# Reading a nanobody interface through its mutations

The starting design is a nanobody with no reliably modelled position on its target, a RecA-superfamily ATPase from Nitrososphaera (possibly a single domain of it). All structures and binding effects here are computed, not measured.

Target sequence: MGDSREVPERKMAKGRAPTGISEFDAMLNGGFMKGDCVLVTGAAGTGKTNLALQFLYNGVVKYGENAVYVTFEQMPDQIYRDAKNLGMNLEKLEEENRLKVISTSPDVLVQNQDMISEFSSERAERIVIDSISYFELSRKNSVRDEIYTLIRYLKTKGATSMLLHEAQADTAHGFGSYDHGLSFLADTVVVLKYVEIESAIRRAVAILKMRGSDHEKTLREIRITSKGIEVGGSFEQWEGVLSGAPHKSFALRVSKAFGGI

Starting nanobody: QVQLVESGGGLVQAGGSLRLSCAASGSISSALTAGWYRQAPGKQRELVAAIDYSGSIDYADSVKGRFTLSRDNAKNTVYLQMNSLKPEDTAVYYCNVFKRRSYWGQGTQVTVSS

In silico complex, binder last:
Amino acid sequence: MGDSREVPERKMAKGRAPTGISEFDAMLNGGFMKGDCVLVTGAAGTGKTNLALQFLYNGVVKYGENAVYVTFEQMPDQIYRDAKNLGMNLEKLEEENRLKVISTSPDVLVQNQDMISEFSSERAERIVIDSISYFELSRKNSVRDEIYTLIRYLKTKGATSMLLHEAQADTAHGFGSYDHGLSFLADTVVVLKYVEIESAIRRAVAILKMRGSDHEKTLREIRITSKGIEVGGSFEQWEGVLSGAPHKSFALRVSKAFGGI
Amino acid sequence: QVQLVESGGGLVQAGGSLRLSCAASGSISSALTAGWYRQAPGKQRELVAAIDYSGSIDYADSVKGRFTLSRDNAKNTVYLQMNSLKPEDTAVYYCNVFKRRSYWGQGTQVTVSS
């Protein structure tokens, strides 16, 4: 009865790859599954790059891992500066051969994926691709197949990978409607989103999917500080936050309407 | 916004040499990659050679040792020196510059006769 398809002893061989952000790792029931592919999607400014940089940095300094950051957007000097402003000296880690920043193009990467794994004599345990959205800018009709091939490559190398994807601001309805099916390819899907509550713009994180592990089911507030991402509380007094149309619960509205509260 | 114009293609006998040039209408010093791709009839476009921000160059295995990529940032120009040409090098050669998005030239034909 289902035991041949769900054998717990075989799943117990998988370790965790914690982000080093305590409350976020708690949402992941201890961290991402080691060797898995994580899709992180959200609009510009929601914290995707900050999360990715912390994931890599903590992997190196807290967990003794080797890391690779691939960017299609910025020169390495700019990445070093941005990370240093958050207290993360990536340039020093690269000088020590524990982290590598690769600035390249999607076309070059697709045809030379070994550039990711050619990291001295050591295998990279954590890899970030910032951002797979640039595949759409460089390619026509093969984007999904190219991303699938990249995911297979990363999993074959045993890396815990994070693929960043920029969501369009005008597609805030439903988290899966704009990803071109990418969420089906990933083992874990993390969403970073702006929400408007009481005329204030706030940031939130949700974990939509995590194969092989339990995970936090609620939307949690986040803040981006000089020490990195901090995870706050849920939005229990509000309905519709994930859909982008938040409103206070009916019980609160009734209380206010009767002037007592 | 970058416009790319290739030159230097043509007909050459096997074992000969050609030098391709790609003139860019804007600065290429800020490009993450710049290089050359080729497409033979009935085949997919493939990387020939690309240079990244750091000056590191990737060559396709089929052209290593025969082709040399170079970049002149002051002239906004990318060059491909092709030596020891073979009939299988026959293709349309496209210049590419990646600067937040891909920019492509119109292509220049290279034909290597046996």

Numbering runs sequentially along each chain, without an antibody scheme. Every mutation is made in the nanobody, on the best design so far, called the parent sequence.

## Mutant 1

Problem: What happens with D to E at position 52 in CDR2, plus N to Y at 96 and R to Y at 100 in CDR3?

Solution: The combination is predicted to be deleterious. Neither design docks convincingly, so contacts cannot explain the difference.

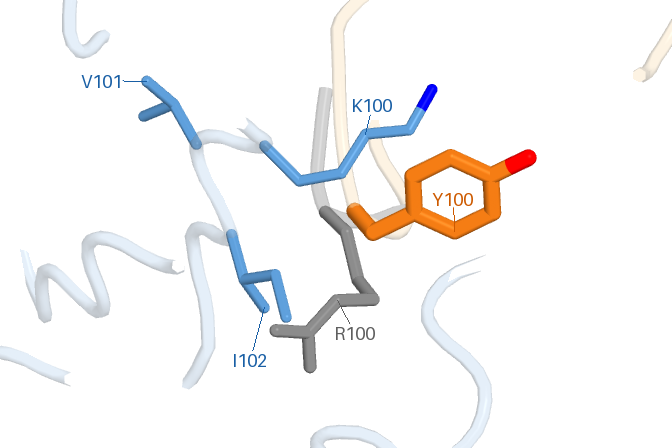
R to Y at 100 near target K100, V101 and I102, with the parent overlaid on the mutant's pose (old side chain gray, new orange, target blue). In every panel, a dashed line is a polar contact in that particular model; the text follows the consensus of the predictions, so the two can differ.

## Mutant 2

Problem: What does S to P at position 102, in CDR3, do?

Solution: It is predicted to be strongly beneficial. A defined pose appears, with the proline against target L137. Proline restricts the backbone, so it may hold CDR3 in a shape that suits this surface. This becomes the parent sequence.

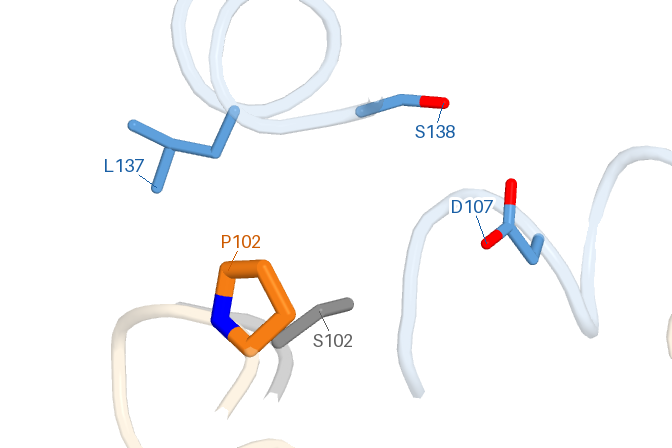
S to P at 102, with target D107, L137 and S138.

## Mutant 3

Problem: How does CDR3 take F to S at position 98 with P to A at 102?

Solution: The predicted effect is strongly deleterious, and the pose dissolves. The parent's F98 nestles among target F72, S105, P106 and Y134, while its P102 meets L137. Both rings go at once, so their shares cannot be separated.

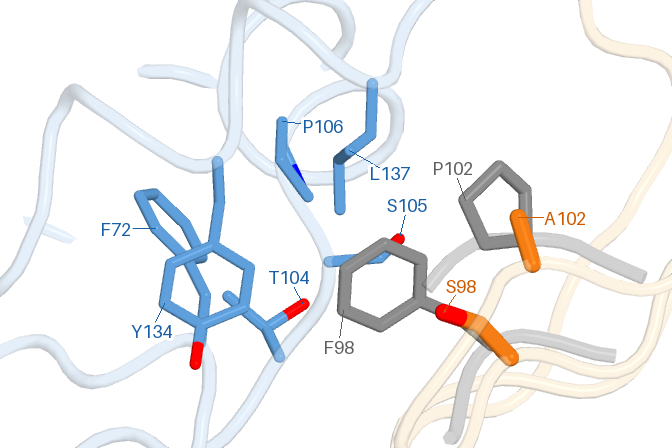
F to S at 98 and P to A at 102 on the parent's pose, with target F72, P106, Y134 and L137.

## Mutant 4

Problem: What about F to L at position 98 and R to G at 101?

Solution: This pair is predicted to be highly deleterious. Docking becomes uncertain. Leucine is hydrophobic but lacks a flat aromatic face, and glycine, replacing an arginine that only grazes target L137, may loosen the loop.

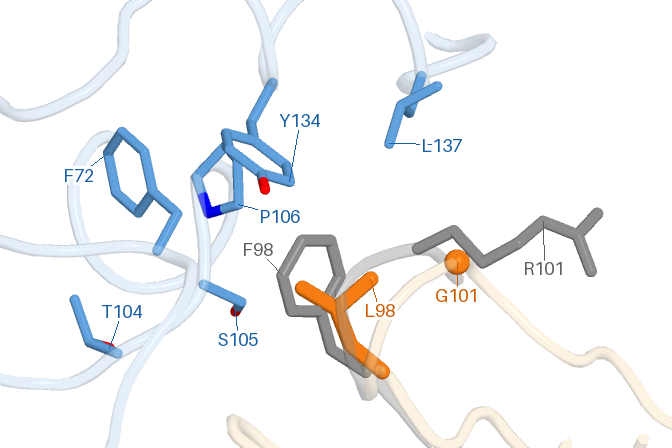
F to L at 98 and R to G at 101 on the parent's pose, with target F72, P106, Y134 and L137.

## Mutant 5

Problem: What follows from F to N at position 98 alone?

Solution: A large deleterious effect is predicted. This mutation suffices to unsettle the pose, probably because a small amide cannot replace a ring against target F72, P106 and Y134.

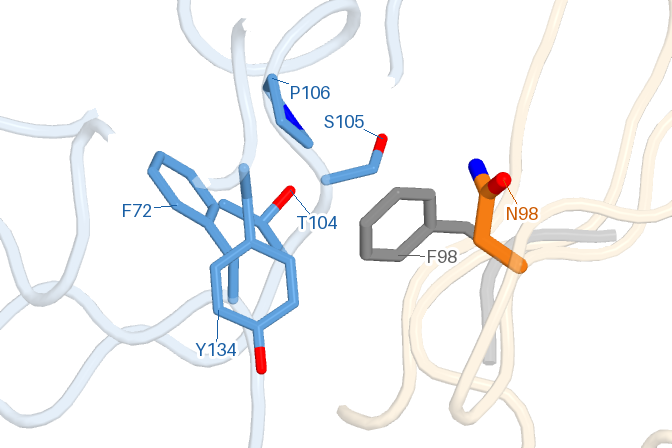
F to N at 98 on the parent's pose, with target F72, P106 and Y134.

## Mutant 6

Problem: How does R to L at position 100 fare?

Solution: It is predicted to be severely deleterious, leaving no dependable pose. The parent's R100 merely brushes target F72, E73, Y134 and L137. Its positive charge near E73 may matter, but such light contacts do not account for so large a loss.

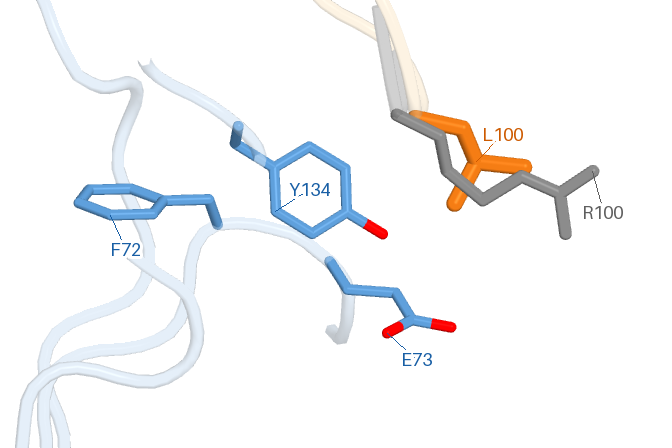
R to L at 100, with target F72, E73 and Y134.

## Mutant 7

Problem: What comes of Y to W at position 53, in CDR2, with F to Q at 98?

Solution: Together they are predicted to be strongly deleterious. The parent's Y53 rests on target M75 and P76, but the mutant has no settled placement. Losing the ring at 98 could explain this, leaving tryptophan's own effect unknown.

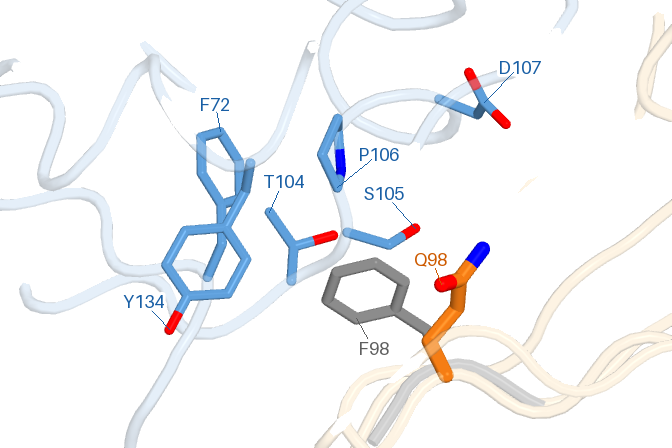
F to Q at 98 on the parent's pose, with target F72, P106, D107 and Y134.

## Mutant 8

Problem: What is the effect of F to K at position 98?

Solution: Lysine is predicted to be highly deleterious. The pose is lost even though acidic target D107 lies nearby. A flexible, charged chain seems a poor match for the rings of target F72, P106 and Y134.

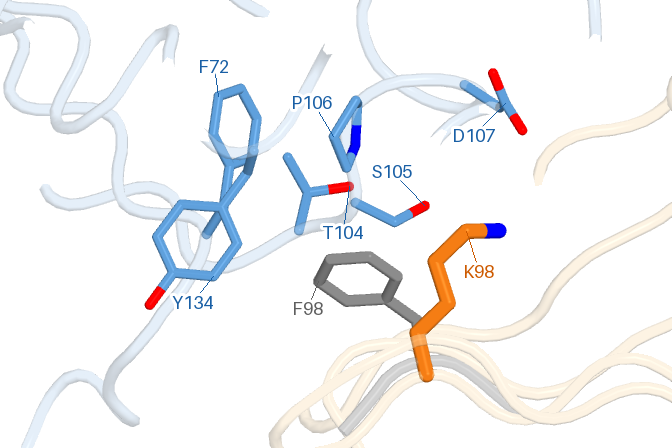
F to K at 98 on the parent's pose, with target F72, P106, D107 and Y134.

## Mutant 9

Problem: What if S to R at position 30, in CDR1, accompanies R to I at 100 and R to K at 101?

Solution: The set is predicted to be deleterious. A pose survives, and R30 trades serine's faint touch on target M75 for a salt bridge with target D77. The binder's K101 still skims L137, but its I100 no longer reaches F72 or E73, and its L32 loses its hold on M75. These losses may outweigh the new bridge.

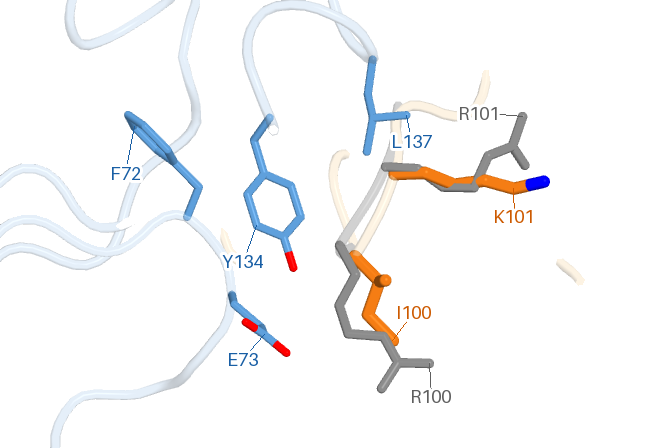
R to I at 100 and R to K at 101, with target F72, E73, Y134 and L137.

## Mutant 10

Problem: What results from F to L at position 98 and R to L at 100?

Solution: The prediction is strongly deleterious, with no trustworthy docking. Leucine at 100 already does this alone, so we learn little about leucine at 98.

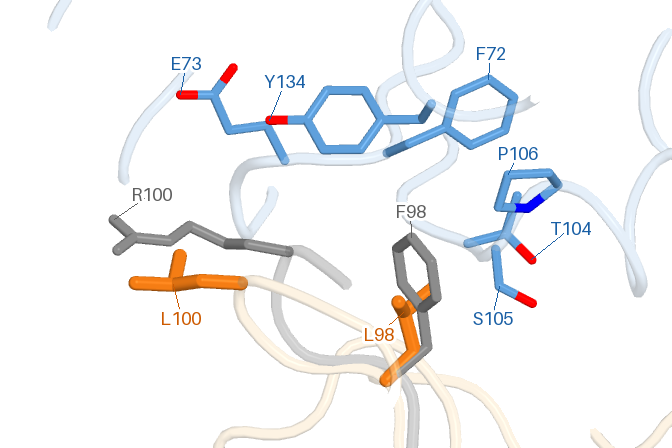
F to L at 98 and R to L at 100 on the parent's pose, with target F72, E73, P106 and Y134.

## Mutant 11

Problem: How do D to A at position 58, in CDR2, and F to Y at 98 play out?

Solution: They are predicted to be beneficial. Tyrosine keeps the ring against target F72, S105 and P106, loses close contact with Y134, and hydrogen-bonds to the F72 backbone. Alanine exchanges hydrogen bonds to target Q111 and N112 for nonpolar contact with N112. The binder's L32 also settles onto S103, and its R100 onto E73. Neither mutation can claim sole credit, and both enter the parent sequence.

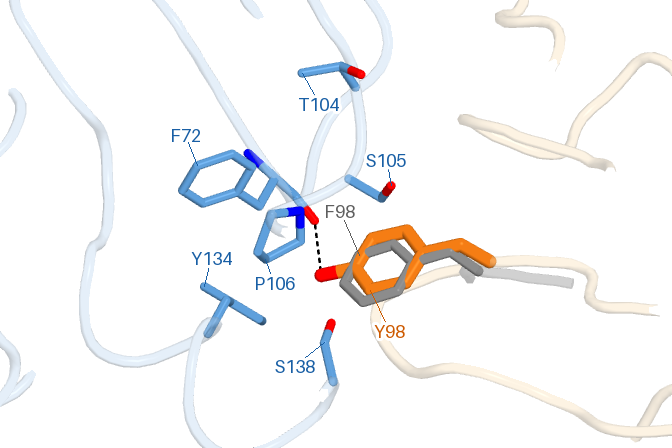
F to Y at 98, with target F72, S105, P106 and Y134.

## Mutant 12

Problem: What do T to A at position 33 in CDR1, Y to H at 53 and S to D at 56 in CDR2 do together?

Solution: A beneficial effect is predicted. Alanine gives up threonine's hydrogen bond to target S105 and its close fit against T104, S105 and V108. Histidine keeps tyrosine's contacts with target M75, P76 and S103, and its backbone now hydrogen-bonds to that of S103. Aspartate reaches target M115, where serine has no steady partner.

The binder's D52 gains a hydrogen bond to T104, and its A58 meets V108 as its L47 leaves that residue. Smaller side chains at 33 and 53 may let CDR2 sit closer. All three mutations are carried forward.

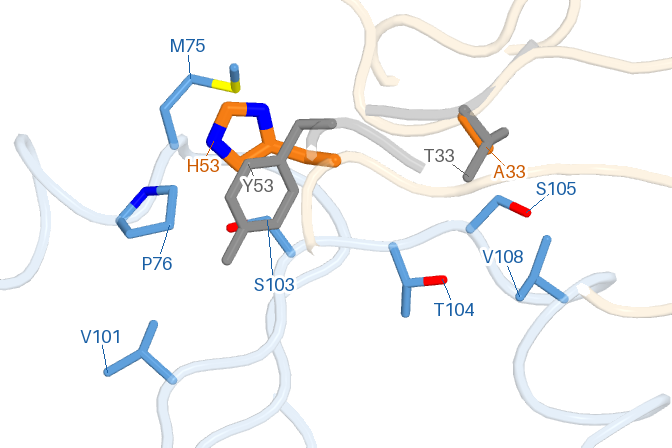
Y to H at 53 and T to A at 33, with target M75, P76, S103, T104, S105 and V108.

## Mutant 13

Problem: What does R to Y at position 100 do here?

Solution: It is predicted to be strongly deleterious, and the placement becomes unreliable. The parent's R100 now forms a salt bridge with target E73, which uncharged tyrosine cannot supply.

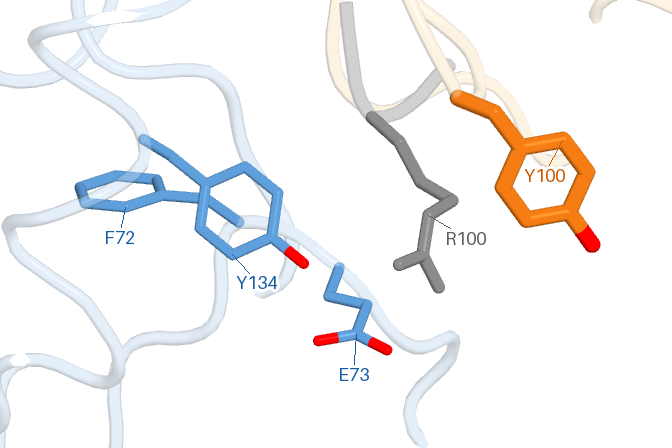
R to Y at 100 on the parent's pose, with target F72, E73 and Y134.

## Mutant 14

Problem: What about L to W at position 32 in CDR1, D to G at 56 and Y to F at 98?

Solution: These are predicted to be highly deleterious. Tryptophan keeps leucine's contacts with target E73, M75, S103 and T104 but swaps F72 for Q74. Glycine lets go of M115, and phenylalanine trades the F72 hydrogen bond for contact with Y134. The binder's R100 loses its bridge to E73, perhaps displaced by the bulky tryptophan.

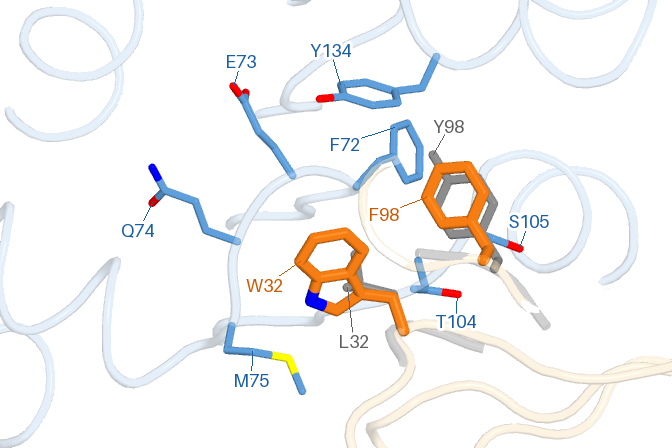
L to W at 32 and Y to F at 98, with target F72, E73, Q74, M75 and Y134.

## Mutant 15

Problem: What happens with H to Y at position 53 and Y to F at 98?

Solution: The pair is predicted to be roughly neutral, and the parent sequence stays. The hydrogen bonds to the backbones of target S103 and F72 disappear, but both rings keep their packing, F98 adds Y134, and the binder's P102 regains L137. This suggests that neither bond is essential, and that mutant 14 suffers mainly from its mutations at 32 or 56.

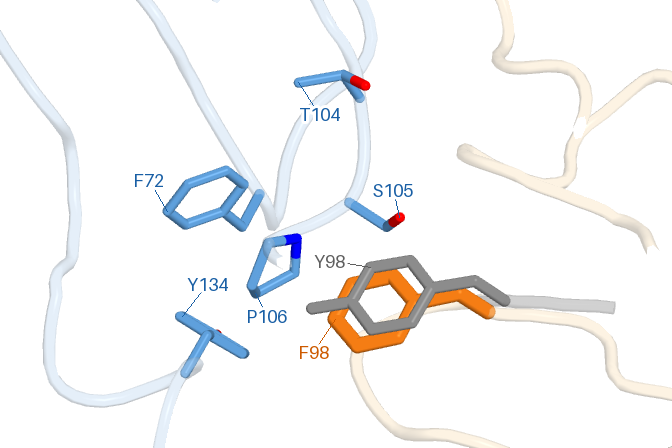
Y to F at 98, with target F72, S105, P106 and Y134.

## What this target wants

The best design is mutant 12, predicted to be far better than the start, with a moderately confident interface.

Final nanobody: QVQLVESGGGLVQAGGSLRLSCAASGSISSALAAGWYRQAPGKQRELVAAIDHSGDIAYADSVKGRFTLSRDNAKNTVYLQMNSLKPEDTAVYYCNVYKRRPYWGQGTQVTVSS

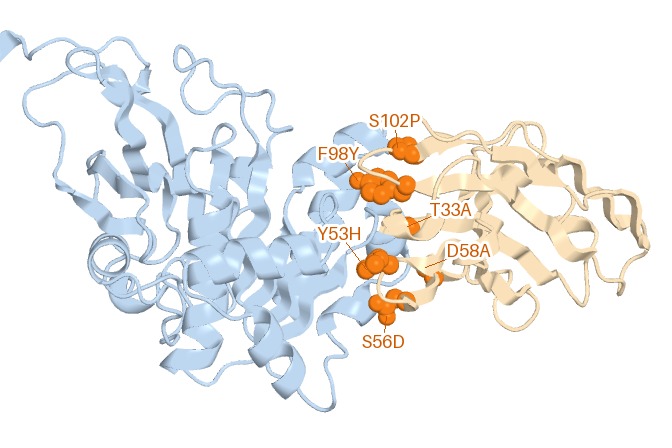
The final complex, target pale blue and nanobody pale orange, with side chains that differ from the start as orange spheres.

The predictions favor three features in CDR3: tyrosine or phenylalanine at 98 against target F72 and P106, arginine at 100 facing target E73, and proline at 102. The proline has no steady contact in the final model, so its value may lie in loop shape.

Around this core, the binder's L32 lies across target F72, E73, M75, S103 and T104, and a histidine or tyrosine at 53 covers M75 and P76. The binder's D52 hydrogen-bonds to T104, its Y37 to D107, and its Y59 backbone to Q111, which its L47 also contacts. Alanines at 33 and 58 and aspartate at 56 are favored only as parts of combinations.

The predictions argue against non-aromatic residues at 98, uncharged replacements at 100 and, less certainly, extra bulk at 32 or glycine at 56.